# Mutating a nanobody against a RelE/ParE family toxin

The target is a type II toxin-antitoxin system RelE/ParE family toxin from Dyadobacter.

Target sequence: MSYEIKWTPLAKDNYSETVSYIYDTWGEVSAEKFTDDLEASLKNRERFHFLGKPYALLPSVRELVLGKHQSLFYTVFENSVLILNLIDSRRKV

Starting nanobody, numbered sequentially along the chain: QVQLQESGGGLVQAGGSLRLSCAVSGSIFSDALLGWYRQAPGKQREFVASIYGEEYIEYRDSVKGRFTISRDNAKNTVYLQMNSLKPEDTAVYYCNAVEFTRNTADGQRLYWGQGTQVTVSS

Co-folded model of the target and the binder:
């Protein structure tokens, strides 16, 4: 059984901002690679409940490390995965 | 400052019911992942239930069908209705909120209440 992937409004906004940051800093090819790699990662997540590690002492919140710079935070409901946030450690205020 | 205040704990006989409440001060209530955790003496704190928005609800397997998490947006309060209580449900119950932020360096903040004791006698 595959999970349906859903995004909070904040997670969508942070994803868009991360893509824009990559585009502005490293150009279109890098931004497209990031989005393609993320989408490929999400497609192969029928085992999503096995792959992320618990965030802090909150086993209901999982962290999936996407690379050196990005992490995806999510929780698993029934047949759905809710993406709670995406962060990129290279972005600064 | 964000504060979480639990209430509703107490002593109850097995098979009984209690409703826990957690009032959340501050502006984070609508966008936070809200939850209940519990800790029995000598054990690690464990997940009980969580709610995000109106429709994303998860329970620990051992409480499904007995416990119900809910929220009242007008009162900024999250509830845990506990029915068919068992002695193994005896614990301090903690309210938790996870605030997700737009700051990509950290991304989230965690808030905990002080806890409320639930004791289920046989």
């Amino acid at each position: 059984m595959s999970y349906e992937i859903k995004w909070t409004p904040l997670a969508k906004d942070n994803y868009s901002e991360t893509v824009s940051y990559i585009y502005d800093t490293w150009g279109e090819v890098s931004a497209e690679k990031f989005t393609d790699d993320l989408e490929a990662s999400l497609k192969n997540r029928e085992r999503f409940h096995f792959l992320g590690k618990p965030y802090a002492l909150l086993p209901s919140v999982r962290e999936l490390v996407l690379g050196k710079h990005q992490s995806l935070f999510y929780t698993v409901f029934e047949n759905s995965v809710l993406i709670l946030n995406l962060i990129d450690s290279r972005r600064k205020v | 400052q964000v504060q979480l205040q639990e209430s509703g704990g107490g002593l109850v006989q097995a098979g009984g019911s209690l409703r826990l409440s957690c009032a959340v001060s501050g502006s984070i209530f609508s966008d936070a992942l809200l939850g209940w955790y519990r800790q029995a003496p000598g054990k690690q704190r464990e997940f009980v239930a969580s709610i995000y928005g109106e429709e994303y609800i998860e329970y620990r397997d051992s409480v499904k069908g007995r416990f119900t998490i809910s929220r009242d947006n007008a009162k900024n309060t999250v509830y845990l209705q506990m029915n068919s209580l068992k002695p193994e449900d005896t614990a301090v119950y903690y309210c938790n909120a996870v605030e997700f932020t737009r700051n990509t360096a950290d991304g989230q903040r965690l808030y905990w209440g002080q806890g409320t004791q639930v004791t289920v006698s046989s």

All structures and binding outcomes here are in silico predictions from a model of the interface, not measurements.

## F100Y and Q108W

Mutating the binder's CDR3 loop with F100Y and Q108W is computed to be unfavorable. Originally, Phe100 rests against the target's Leu10, Leu84 and Asn85, and Gln108 against its Tyr55 and Phe73. Both replacements are larger, so crowding is possible, but the model cannot place this variant reliably. The starting design remains the current lead.

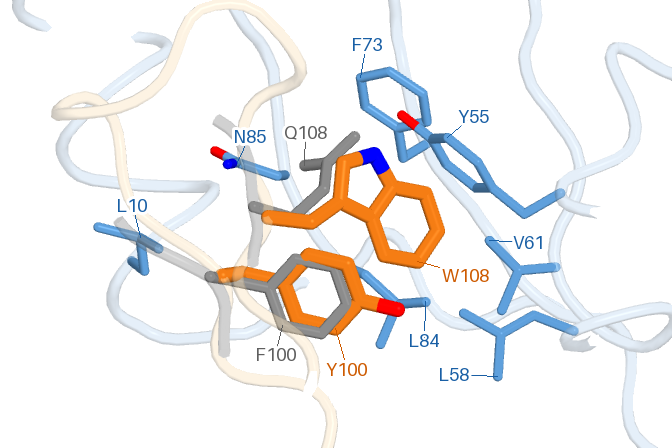
F100Y and Q108W, with old side chains in gray, new ones in orange, and target residues including Leu10, Tyr55, Phe73 and Leu84 in blue. Here and below, any dashes link polar atoms that lie close in one sampled model; the text goes by what most predictions agree on, which may be fewer bonds.

## A105P and Q108L

The CDR3 pair A105P and Q108L is predicted to be neutral. Leucine lies on the same target rings as glutamine, Tyr55 and Phe73, while position 105 only grazes the target with either residue. Nearby, binder Arg102 trades a salt bridge to target Asp13 for a hydrogen bond to Asn14. Neither mutation is kept.

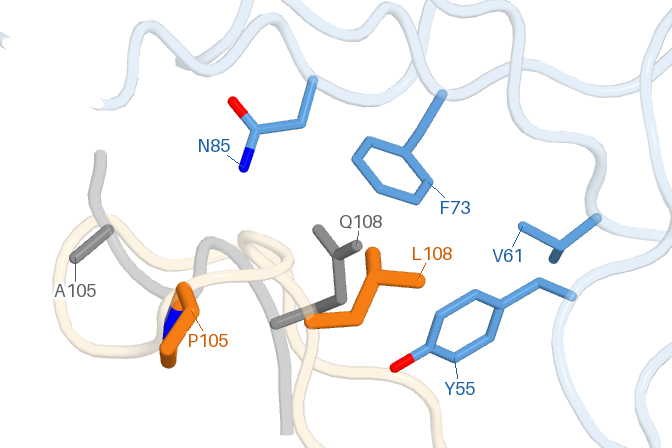
Q108L and A105P, shown with target Tyr55, Val61, Phe73 and Asn85.

## R102I and L110D

With R102I and L110D in CDR3, the modelled interaction gets much weaker. Isoleucine cannot replace Arg102's salt bridges to target Asp13 and Glu17, and aspartate brings a charge where Leu110 meets target Tyr55 and Leu58. Either could be costly, but there is no dependable structure to inspect, and both are dropped.

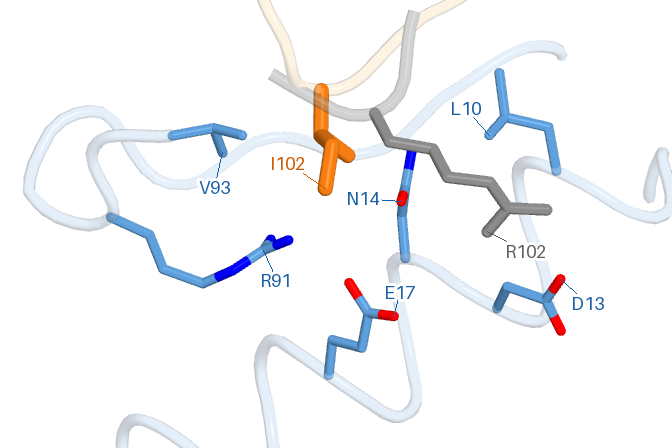
R102I among target residues including Leu10, Asp13, Asn14 and Glu17.

## F100P and L110I

The variant carrying F100P and L110I comes out ahead in the prediction and becomes the current lead. Pro100 keeps phenylalanine's contacts with target Leu10 and Leu84, leaves Asn85 and picks up Thr8. Ile110 covers target Tyr55 and Leu58, as leucine does. Elsewhere, binder Leu33 reaches target Thr75.

Proline's compact ring restricts the backbone and may steady CDR3 while still offering a nonpolar surface, though the gain cannot be assigned to either mutation alone.

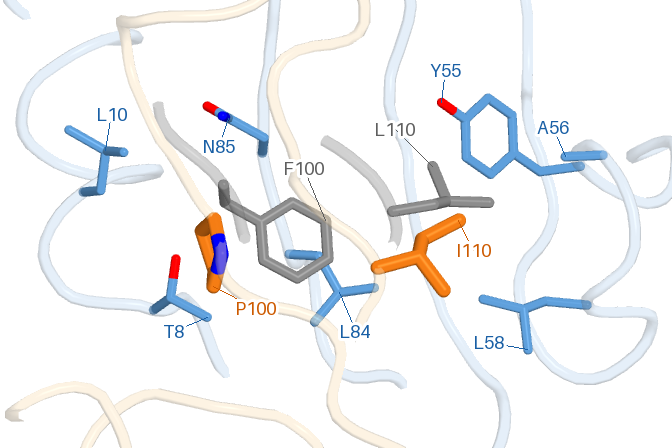
F100P and L110I, with target Thr8, Leu10, Tyr55, Leu58 and Leu84.

## N96L and P100H

Adding N96L and P100H in CDR3 is predicted to be strongly deleterious, so the current lead stands. Asn96 only brushes target Leu58, whereas Pro100 sits against target Thr8, Leu10 and Leu84. A larger, more polar histidine may suit that patch poorly, but no reliable binding geometry emerges, and N96L could also contribute.

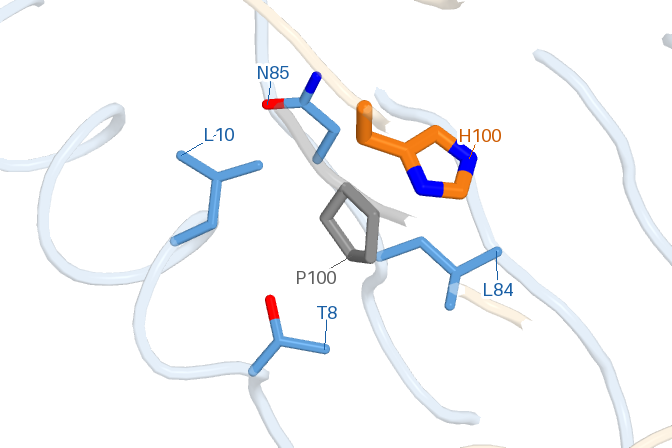
P100H beside target Thr8, Leu10, Leu84 and Asn85.

## L33D and G107S

Combining L33D in CDR1 with G107S in CDR3 leaves the prediction about level. The nanobody, however, docks differently. Leu33's packing on target Thr75 and Leu84 gives way to a salt bridge from Asp33 to target Lys53. Gly107's backbone hydrogen bond to target Asn85 disappears, and serine merely skims target Asn44. The tie therefore says little about what the original site tolerates, and the variant is set aside.

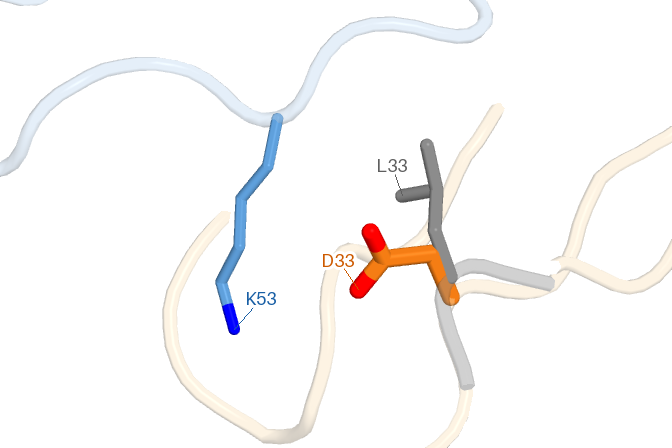
L33D near target Lys53, with the old binder superimposed on the new pose.

## Y56L and E58V

The modelled interaction gets stronger with Y56L and E58V in CDR2, and both join the current lead. Tyr56 hydrogen-bonds to target Glu4 and also touches Lys6, Phe77 and Ser80. Leucine retains Lys6 and Phe77 and adds Leu82. Val58 stays against target Phe77, giving up glutamate's hydrogen bond to the backbone of target Glu78.

Since the pair gains despite losing hydrogen bonds, the strand surface around Phe77 seems to reward compact hydrophobic side chains.

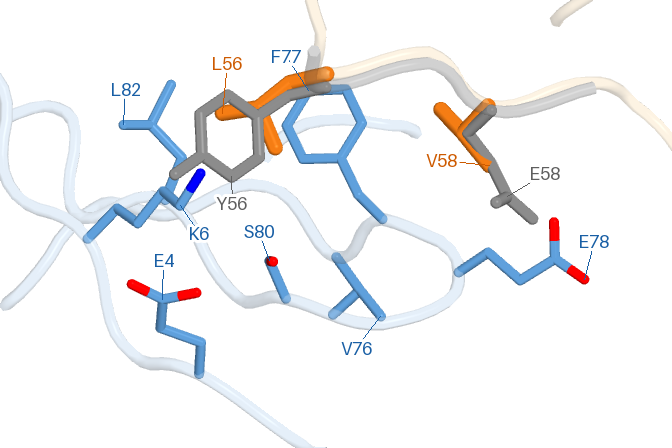
Y56L and E58V, with target Glu4, Lys6, Phe77, Glu78 and Leu82.

## I57K and V58L

In the same loop, I57K and V58L are computed to make little difference and are not retained. Position 57 hardly meets the target as either isoleucine or lysine, and Leu58 takes over valine's contact with target Phe77. Although binder Lys64 loses a salt bridge to target Glu78, position 58 appears to accept either aliphatic residue.

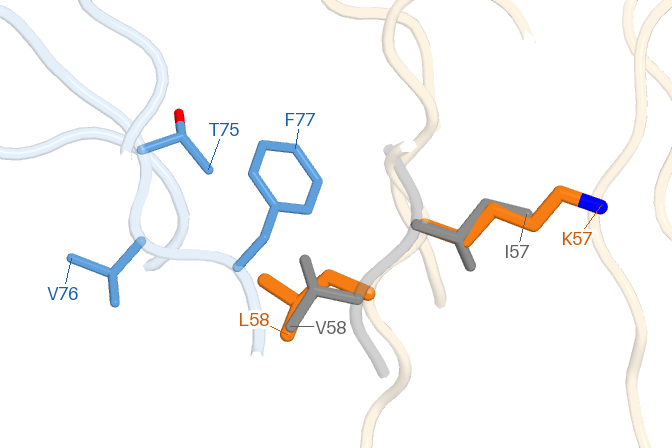
V58L and I57K alongside target Thr75, Val76 and Phe77.

## N103D and Q108L

Together, the CDR3 mutations N103D and Q108L are predicted to be beneficial, and this variant takes over as the current lead. Neither residue at 103 makes a lasting target contact. Leu108 replaces glutamine's polar amide with hydrocarbon against target Tyr55 and Phe73, and binder Asp106 now also leans on Phe73.

Leucine is a plausible match for those rings, yet Q108L is neutral alongside A105P in the starting design. The difference may lie in its partner mutation or in the changes adopted since.

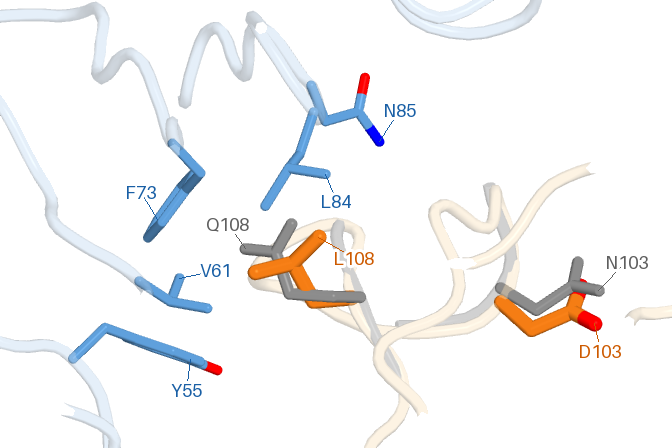
Q108L and N103D, with target Tyr55, Val61, Phe73, Leu84 and Asn85.

## N96Q and D106Y

The CDR3 variant with N96Q and D106Y comes out behind in the prediction and is discarded. Position 96 still only grazes target Leu58. Tyr106 touches target Tyr55 and Phe73 as aspartate does, but lacks its hydrogen bond to Tyr55. Binder Val98 and Ile110 also lose contact with target Val61 and Tyr55, respectively, suggesting that the added bulk shifts the loop.

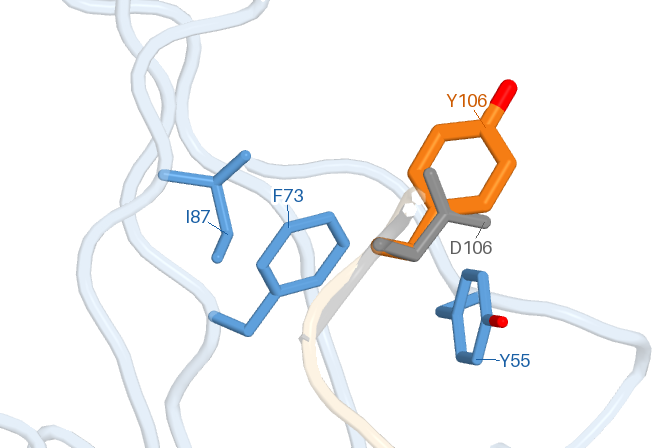
D106Y next to target Tyr55, Phe73 and Ile87.

## A105K and I110V

A105K with I110V is predicted to be neutral, leaving the current lead in place. Lysine, like alanine, stays on the fringe near target Ile87. The shorter Val110 lets go of target Tyr55 but holds Leu58, which may be enough for a nonpolar residue here.

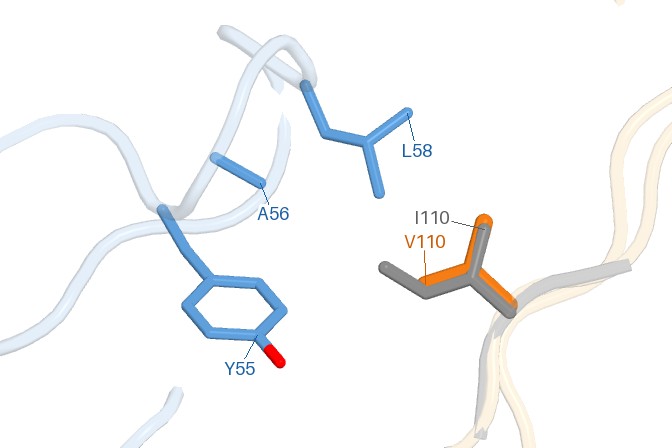
I110V with target Tyr55, Ala56 and Leu58.

## L56K and D106Y

Pairing L56K with D106Y weakens the modelled interaction, so neither is adopted. Lys56 gains a salt bridge to target Glu4 and keeps Lys6 and Phe77, but loses leucine's contact with Leu82. Tyr106 again forfeits the hydrogen bond to target Tyr55. The new salt bridge does not rescue the pair, though lysine's own effect is unresolved.

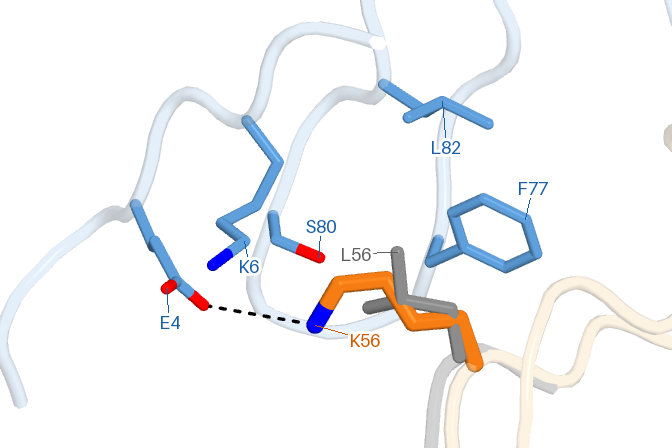
L56K among target Glu4, Lys6, Phe77, Ser80 and Leu82.

## L33I and L108V

The mutations L33I and L108V are computed to be unfavorable, and the current lead is unchanged. Ile33 adds target Phe77 and Leu82 to leucine's Thr75 and Leu84, while Val108 still meets target Tyr55 and Phe73. The contacts do not explain this result: touching more residues need not mean fitting better.

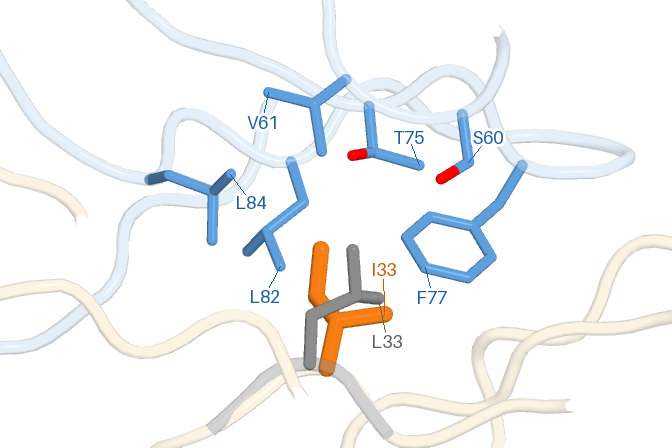
L33I with target residues including Thr75, Phe77, Leu82 and Leu84.

## L33P and I110D

With L33P and I110D, the design falls behind in the prediction, and both are left out. Pro33 keeps target Leu84 but loses Thr75. Asp110 loses target Tyr55 and sets a charged side chain against Leu58. Shielding that charge from water is probably costly, although proline may share the responsibility.

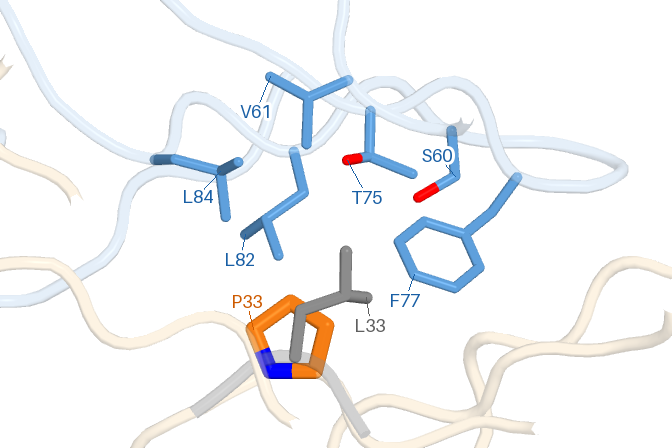
L33P near target Thr75, Phe77, Leu82 and Leu84.

## L56F and P100F

Introducing L56F with the reversion P100F makes the modelled interaction far weaker, so the current lead stays. Phe56 holds target Lys6 and Phe77 but exchanges Leu82 for Ser80. Phe100 keeps target Thr8 and Leu84 but lacks proline's contact with Leu10. Binder Leu33 also comes away from target Thr75 and Leu84, and binder Val98 from target Val61, as though the larger rings prop the surfaces apart.

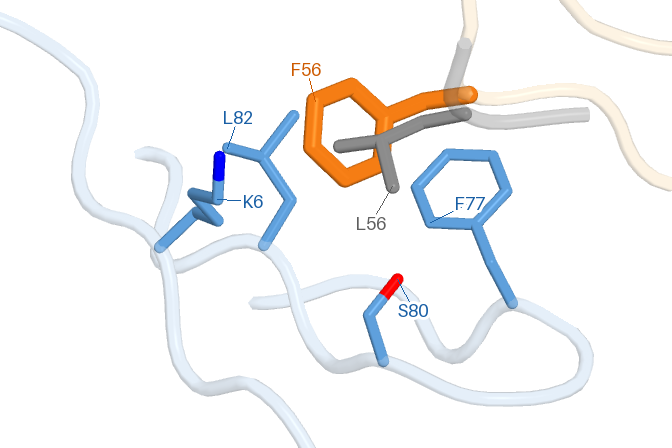
L56F with target Lys6, Phe77, Ser80 and Leu82.

## L56F and L108Q

Combined with the reversion L108Q, L56F is predicted to be deleterious, and the pair is not kept. Phe56 again misses target Leu82, reaching Glu4 and Ser80 instead. Gln108 remains on target Tyr55 and Phe73, while binder Val98 loses target Val61. The setback is smaller than in the previous variant, suggesting that, alongside Phe56, losing Pro100 costs more than losing Leu108.

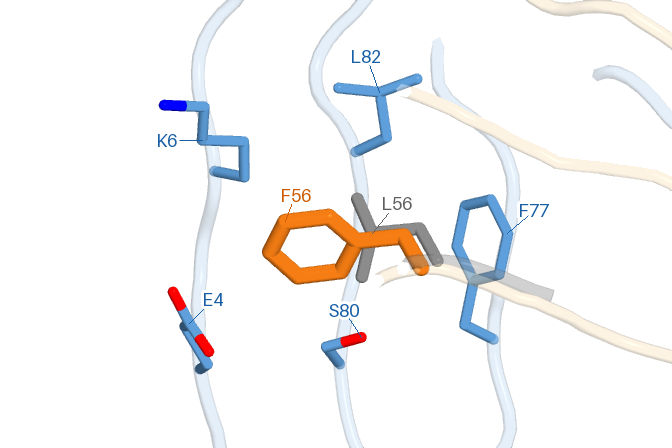
L56F beside target Glu4, Lys6, Phe77, Ser80 and Leu82.

## L56Y and I110D

The variant with L56Y and I110D comes out behind the current lead in the prediction. Tyr56 recovers its hydrogen bond to target Glu4 but gives up Leu82, and Asp110 again keeps target Leu58 without Tyr55. Both changes reduce nonpolar character at the interface, and either may account for the decline.

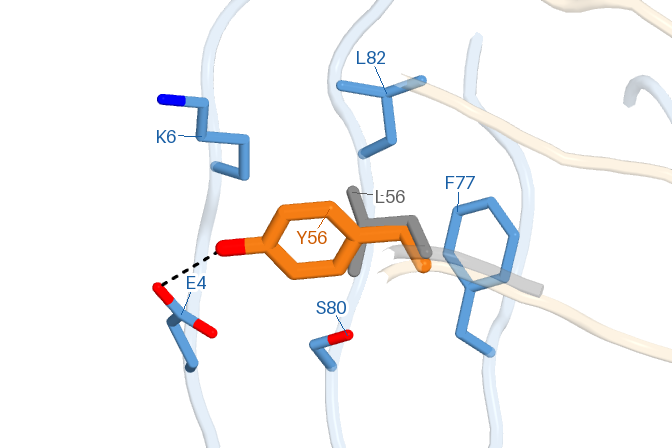
L56Y with target Glu4, Lys6, Phe77, Ser80 and Leu82.

## The design with Y56L, E58V, F100P, N103D, Q108L and L110I

The best design overall carries these six mutations. It comes out far ahead of the starting nanobody in the prediction, and its interface is modelled with confidence.

Final sequence: QVQLQESGGGLVQAGGSLRLSCAVSGSIFSDALLGWYRQAPGKQREFVASIYGEELIVYRDSVKGRFTISRDNAKNTVYLQMNSLKPEDTAVYYCNAVEPTRDTADGLRIYWGQGTQVTVSS

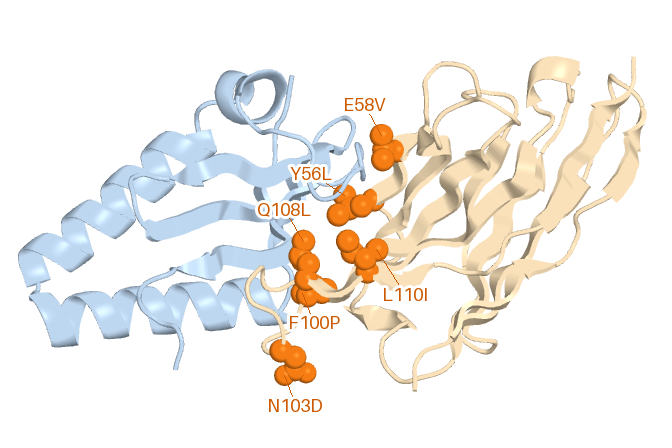
The whole final complex, with the target in pale blue, the binder in pale orange and side chains that differ from the start as orange spheres.

## What this target wants from a binder

The predictions favor compact nonpolar side chains on three patches, although paired mutations leave individual contributions uncertain. In CDR2, leucine at 56 spans target Lys6, Phe77 and Leu82, with valine or leucine at 58 also on Phe77. In CDR3, proline at 100 fits target Thr8, Leu10 and Leu84. Further along, leucine at 108 and isoleucine or valine at 110 cover target Tyr55, Leu58 and Phe73.

The favored design also keeps its polar anchors: binder Arg102 pairs with target Glu17, binder Asp106 hydrogen-bonds to target Tyr55, and binder Thr101 and Gly107 make backbone hydrogen bonds to target Asn85. The binder's Leu33, Tyr52 and Val98 add packing, and its framework residues Tyr37, Phe47 and Trp112 meet the target loop from Leu58 to Ser60.

The predictions disfavor variants with aromatic rings at 56 or 100, tyrosine at 106 or aspartate at 110, while the peripheral positions 57 and 105 appear tolerant. Across these variants, well-fitted hydrophobic packing is a better guide to predicted binding than an added hydrogen bond or salt bridge.